Scientist: The target is a YdhG-like domain-containing protein from Bacillales, possibly just one domain of it, and the binder is an antibody Fv.

Target sequence: MHPVKDPQVDEFIERLENPVQDIVSELRTLVFEAYPEMDEGFKWDKPSYAKEGLVCYMQTAKGHVNFGFYRGAELRDESNLLEGDGKKMRHVRLNRTDEIKSDELKLLIWDAVELNRK

Starting heavy and light variable domains: VH: QVQLQQSAAELARPGASVKMSCKASGYTYDSFEFHWVKQRPGQGLEWIGYITSDGRFLEYNQNFKDKTTLTADKSSSTAYMQLNSLTSEDSAVYYCARNGKGGELVYWGQGTLVTVSA VL: DIVLTQSPASLAVSLGQRATISCRASESVSNDFGDRLNWFQQTPGQPPKLLIYGASNLASGVPARFSGSGSGTDFSLNIHPMEEDDTAMYFCQQFDPESQTFGGGTKLEIK

Where is the site?

Colleague: Mostly on strands and loops, including D39 to K46, Y57, Y70 and K87 to H91, with Q8 on a helix. Target residues have no prefix, while H: and L: mark the antibody's heavy and light chains, each numbered sequentially. Every structure and binding effect here is computed, not measured. Each variant is built on and compared with the reference, the best design so far.

Scientist: What does H:G102F do in CDR-H3?

Colleague: It comes out level in the prediction. Glycine only grazes W44, and phenylalanine merely brushes W44 and D45, so the ring seems to find little to grip.

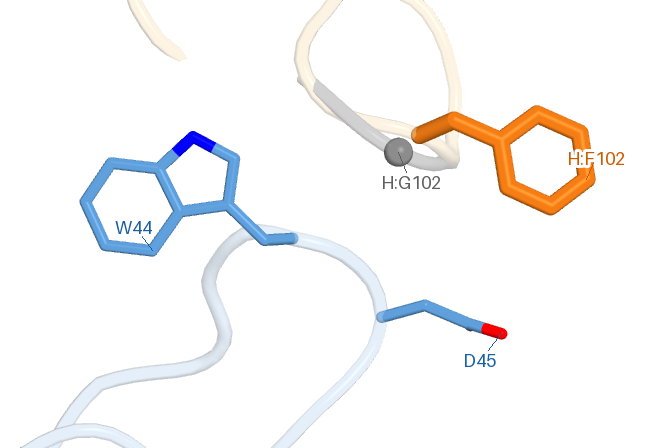
H:G102F near W44 and D45, with the old side chain gray, the new one orange and the target's residues blue. Here and below, any dashes link polar atoms that lie close in one sampled model; the description keeps to bonds found in a majority of the models.

Scientist: And L:F33R in CDR-L1?

Colleague: That variant comes out far behind in the prediction. The phenylalanine nestles among W44, K46, Y57, Y70 and M89, whereas with arginine the antibody cannot be placed reliably. A positive charge probably suits this largely aromatic, nonpolar patch poorly, especially beside K46.

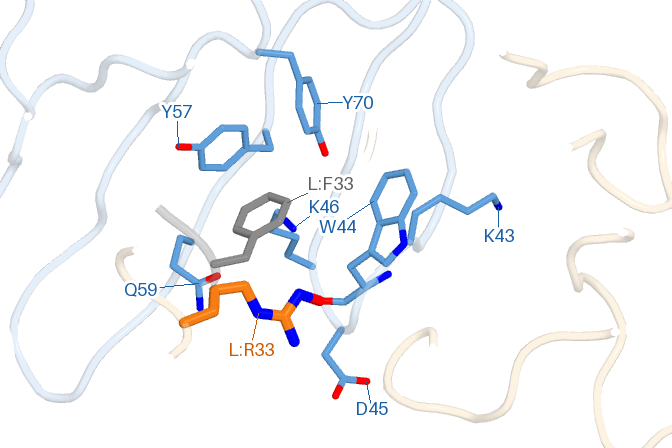
L:F33R with K43, W44, D45, K46, Y57, Q59 and Y70.

Scientist: What about H:D30P in CDR-H1?

Colleague: The prediction is about even. Both residues rest against Q8. Proline removes a negative charge near E11, but that possible repulsion apparently matters little.

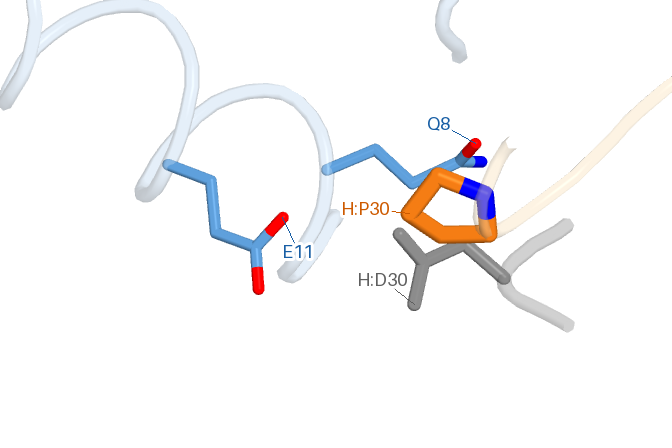
H:D30P beside Q8 and E11.

Scientist: How does H:T52S fare in CDR-H2?

Colleague: It comes out ahead in the prediction and becomes the reference. Threonine has no consistent target contact, and serine only grazes K43, but the surroundings shift. H:S31 gains a hydrogen bond to K43, H:E33 presses against that lysine, and H:Y50 gives up its own K43 hydrogen bond and lies against W44. H:R56 loses its salt bridge to D6 and its hydrogen bond to the E40 backbone. Dropping a methyl group may let the loop settle differently.

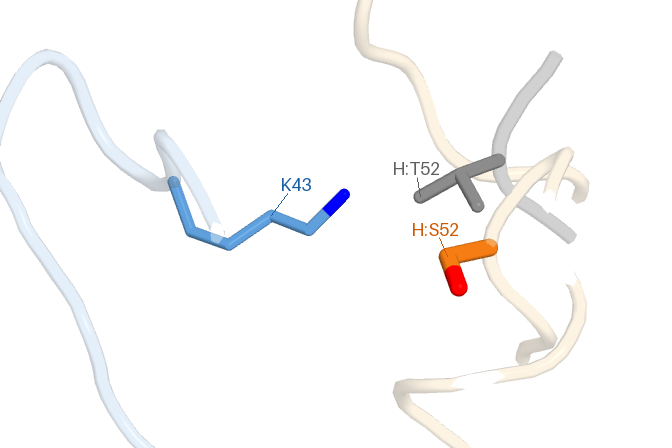
H:T52S near K43.

Scientist: What happens with H:D30R?

Colleague: There is no real change in the prediction. Arginine keeps the Q8 contact and adds a salt bridge to E11, while the H:S31 bond to K43 and the H:Y50 contact with W44 disappear. The gain and losses may cancel.

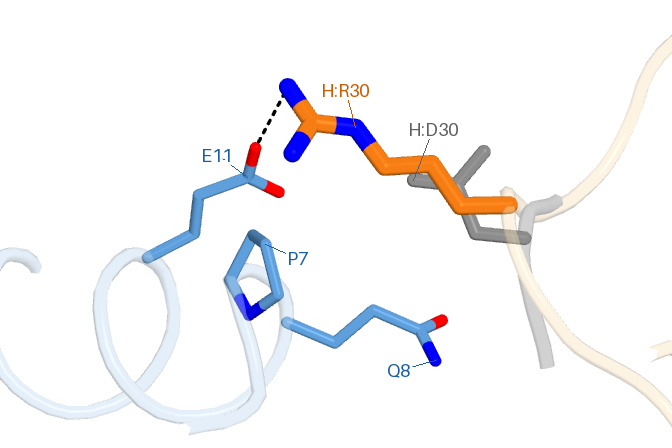
H:D30R with P7, Q8 and E11.

Scientist: And H:F57Y in CDR-H2 together with L:N31V in CDR-L1?

Colleague: The pair comes out far behind in the prediction, with no dependable binding arrangement. In the reference, H:F57 lies across E40, G41, K43, S48, Y49, A50 and L54, and L:N31 touches M89. An added hydroxyl could crowd the first site, or branched valine could disturb CDR-L1, but the effects cannot be separated.

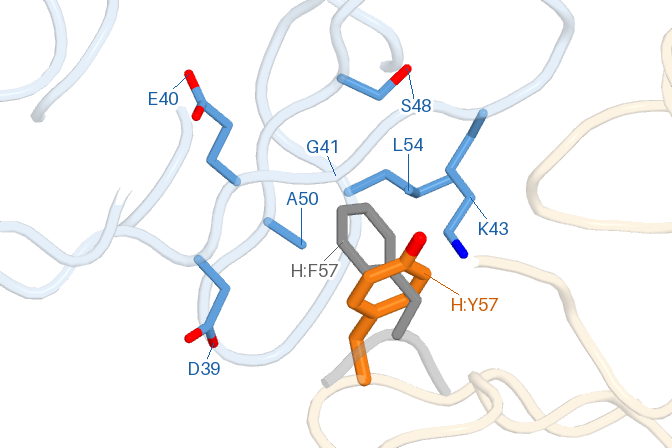
H:F57Y, with the variant laid onto the earlier design's pose, near D39, E40, G41, K43, S48, A50 and L54.

Scientist: What does H:D30A give?

Colleague: A level result in the prediction. Alanine no longer reaches Q8, and H:Y50 loses contact with W44. With aspartate, proline, arginine and alanine faring alike, this position appears to contribute little.

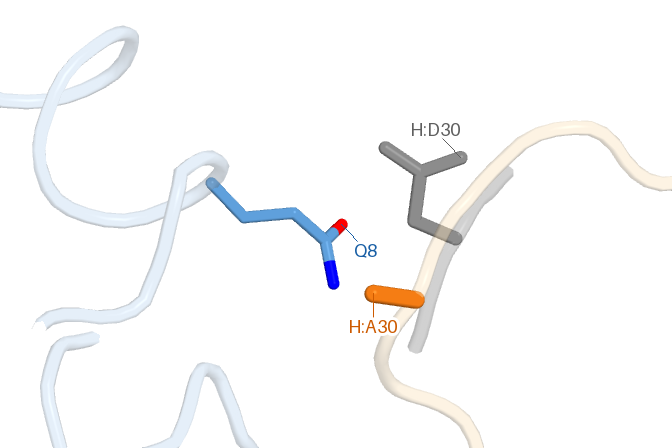
H:D30A near Q8.

Scientist: How about H:S52K?

Colleague: The prediction puts it behind. Where serine brushes K43, lysine forms a salt bridge with D6, and H:K101 gains another with D45. However, H:S31 loses its bond to K43, and H:Y50 shifts from W44 to K43. The long side chain may undo the arrangement that serine allows, despite the extra charge pairs.

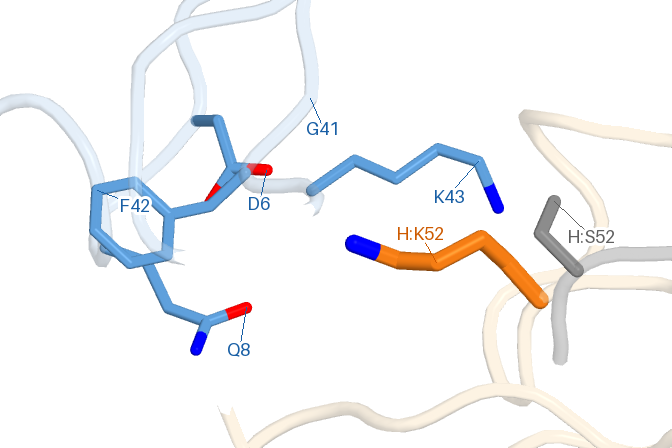
H:S52K with D6, Q8, G41, F42 and K43.

Scientist: And H:Y29W in CDR-H1?

Colleague: It comes out about even in the prediction. Tyrosine just reaches Q8, and tryptophan makes no lasting contact, so the larger ring seems to go unused. H:R56 trades its V4 contact and the reference's D39 salt bridge for a hydrogen bond to the E40 backbone.

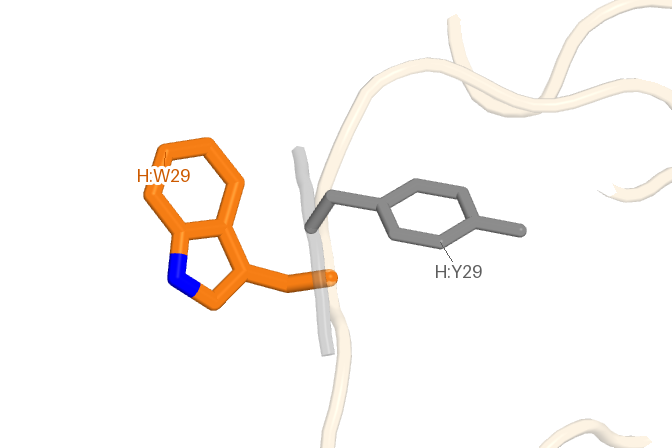
H:Y29W, with the old binder laid onto the new pose and no target residue close enough to draw.

Scientist: What of H:F57L combined with L:D32E in CDR-L1?

Colleague: Together they come out behind in the prediction. Leucine keeps only A50 from the phenylalanine's broad footprint. Glutamate retains the aspartate's hydrogen bonds to Y57 and H91 and the backbone bond to Q59, though its packing moves from Y57 to H91. Elsewhere, H:K101 gains a backbone bond to W44, while H:S31, H:Y50 and H:R56 each lose a contact. The missing ring looks the likelier cause, but this pair cannot establish that.

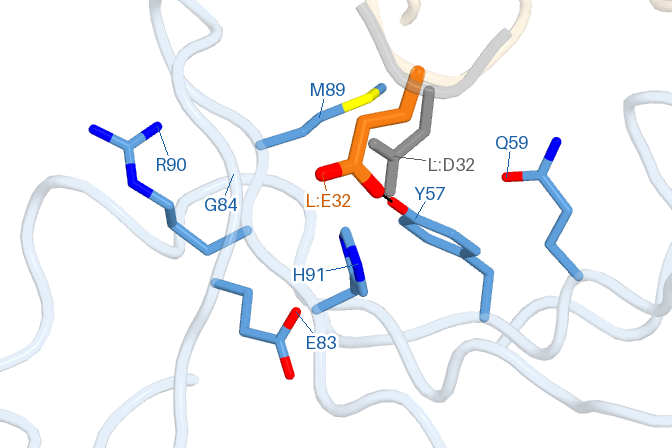
L:D32E with Y57, Q59, E83, G84, M89, R90 and H91.

Scientist: Then what does H:F57I do alone?

Colleague: In the prediction it falls behind. Isoleucine touches just D39, K43 and A50, and H:S31, H:Y50 and H:R56 lose their contacts with K43, W44 and V4, respectively. Being hydrophobic seems insufficient here, perhaps because a flat ring covers the strands better than a branched chain.

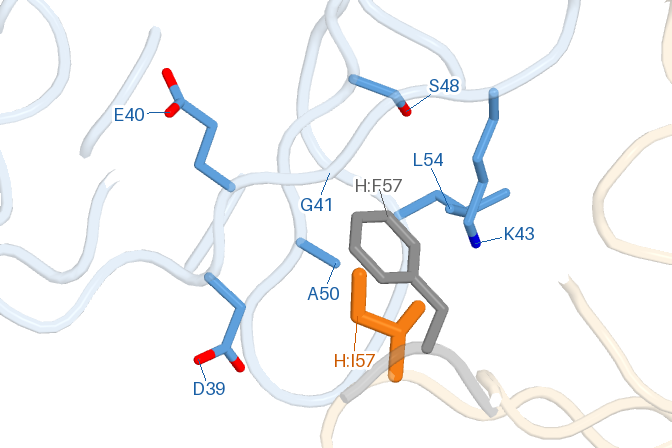
H:F57I with D39, E40, G41, K43, S48, A50 and L54.

Scientist: And H:F57Q with L:F33Y?

Colleague: This variant comes out far behind in the prediction, and its placement on the target is uncertain. Both broadly contacting phenylalanines change at once. Glutamine replaces a ring with a flexible polar chain, and tyrosine brings a hydroxyl to the patch around W44 and M89. Either or both could be responsible.

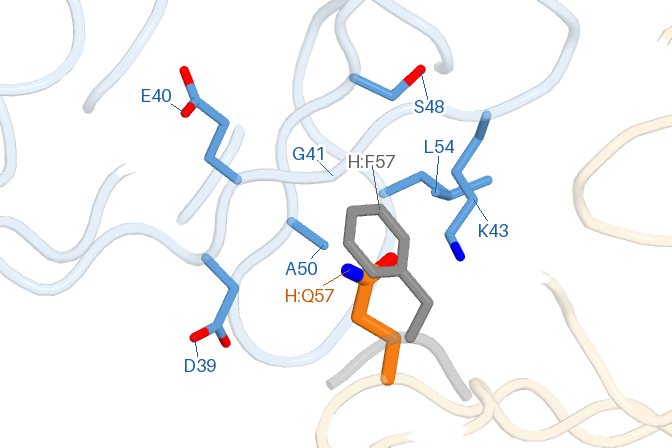
H:F57Q, with the variant laid onto the earlier design's pose, near D39, E40, G41, K43, S48, A50 and L54.

Scientist: What happens with H:Y50I in CDR-H2?

Colleague: The prediction leaves it far behind. Tyrosine lies against W44, while isoleucine makes no stable target contact. H:S31 also loses K43, and H:R56 loses its packing against V4 and D39. Other variants shed the W44 contact and stay level, so the tyrosine may also support the surrounding loops.

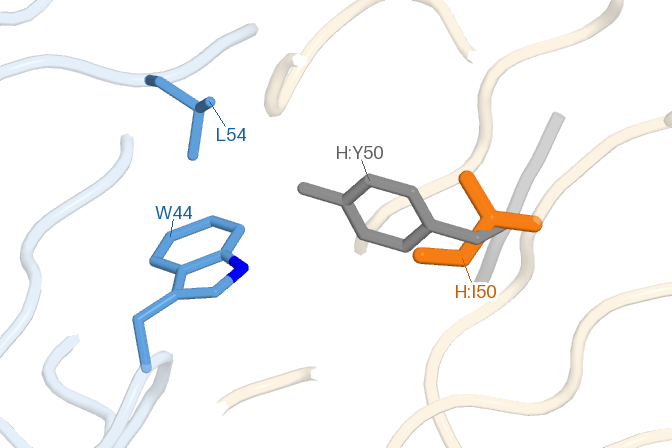
H:Y50I near W44 and L54.

Scientist: How does L:D32Y fare?

Colleague: It comes out far behind in the prediction, yielding no trustworthy complex. Aspartate hydrogen-bonds to Y57 and H91, contacts M89 and bonds to Q59 through its backbone. Glutamate preserves those bonds, so a bulky, neutral ring probably fails to fit a site suited to a carboxylate.

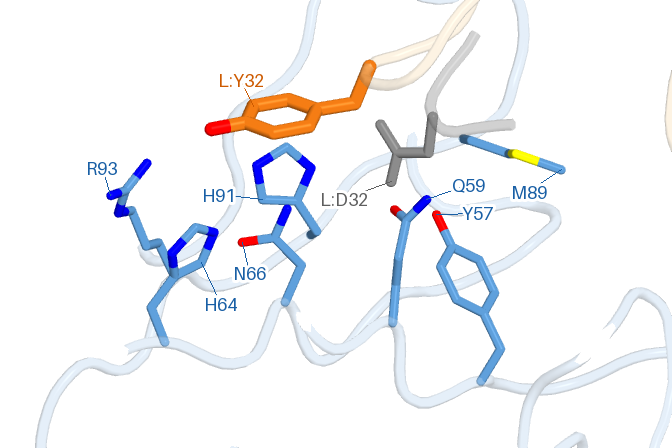
L:D32Y, with the variant laid onto the earlier design's pose, near Y57, Q59, H64, N66, M89, H91 and R93.

Scientist: What about L:R36Q in CDR-L1?

Colleague: This one comes out ahead in the prediction and is carried forward alongside H:T52S as the reference. Neither residue contacts the target consistently, and H:R56 loses its touch on V4, so the contacts do not explain the gain. Removing a positive charge might help against a lysine-rich site, but that is conjecture.

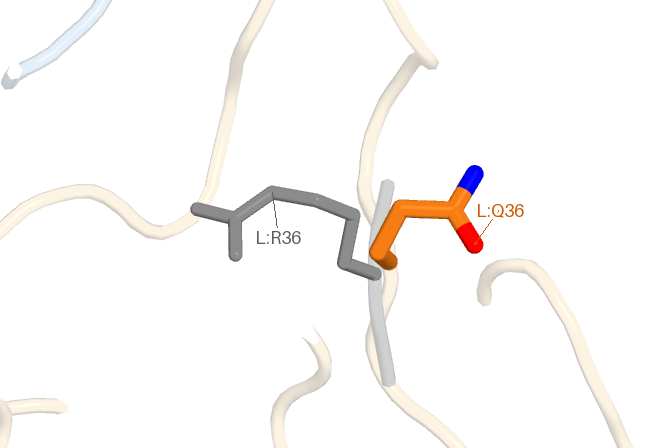
L:R36Q, with no target residue close enough to draw.

Scientist: And H:G102H with L:F33L?

Colleague: They come out behind in the prediction. Histidine loses glycine's faint touch on W44. Leucine keeps K46 and M89 but gives up W44, Y57 and Y70, all the aromatic partners of L:F33. That loss is a plausible cause, though neither swap is tested alone.

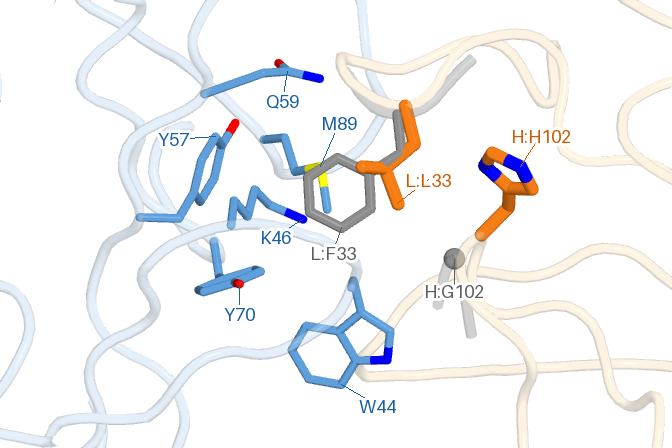
L:F33L and H:G102H with W44, K46, Y57, Q59, Y70 and M89.

Scientist: What do H:R56K in CDR-H2 and L:E98S in CDR-L3 do?

Colleague: The prediction puts the pair ahead, making it the reference. H:K56 still rests against D39, without arginine's salt bridge. L:S98 replaces glutamate's salt bridge to K88 with a hydrogen bond and leaves L54 and R71. H:E59 now bonds to the L54 backbone, H:Y29 lies against Q8, and framework residue L:I2 meets K87, although H:S31 loses K43. The smaller serine may make room near L54, but neither swap can take the credit alone.

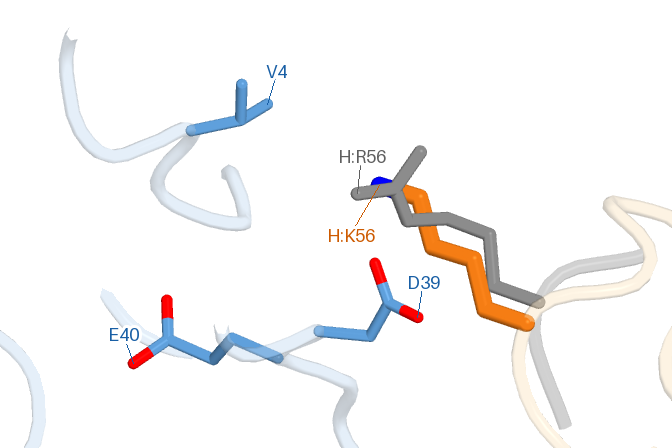
H:R56K with V4, D39 and E40.

Scientist: Which design is best overall?

Colleague: The one carrying H:T52S, H:R56K, L:R36Q and L:E98S. It comes out far ahead of the start in the prediction, with a confidently modelled interface.

Final sequences: VH: QVQLQQSAAELARPGASVKMSCKASGYTYDSFEFHWVKQRPGQGLEWIGYISSDGKFLEYNQNFKDKTTLTADKSSSTAYMQLNSLTSEDSAVYYCARNGKGGELVYWGQGTLVTVSA VL: DIVLTQSPASLAVSLGQRATISCRASESVSNDFGDQLNWFQQTPGQPPKLLIYGASNLASGVPARFSGSGSGTDFSLNIHPMEEDDTAMYFCQQFDPSSQTFGGGTKLEIK

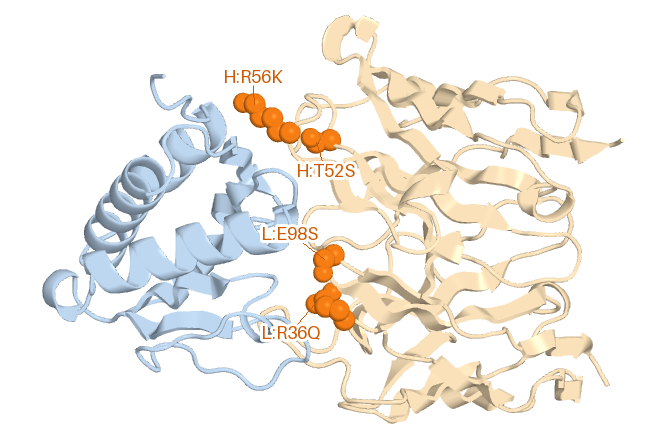
The whole final complex, with the target pale blue, the binder pale orange and side chains that differ from the start as orange spheres.

Scientist: So what does this target want from a binder?

Colleague: The predictions favor phenylalanine at L:33 for the patch around W44 and M89, phenylalanine at H:57 across the strands, and tyrosine at H:50 beside W44. They favor a carboxylate at L:32 for Y57 and H91, small serine at H:52, glutamine over arginine at L:36, and H:K56 with L:S98 as a pair. H:E33 at K43, H:K101 at D45 and L:P97 at W44, Y70 and M89 also line the interface, but are untested.

The swaps tried alone at H:29, H:30 and H:102 change little, and added salt bridges bring no dependable gain. The predictions argue against arginine at L:33, tyrosine at L:32, lysine at H:52, and trading the rings at H:50 or H:57 for branched aliphatic side chains.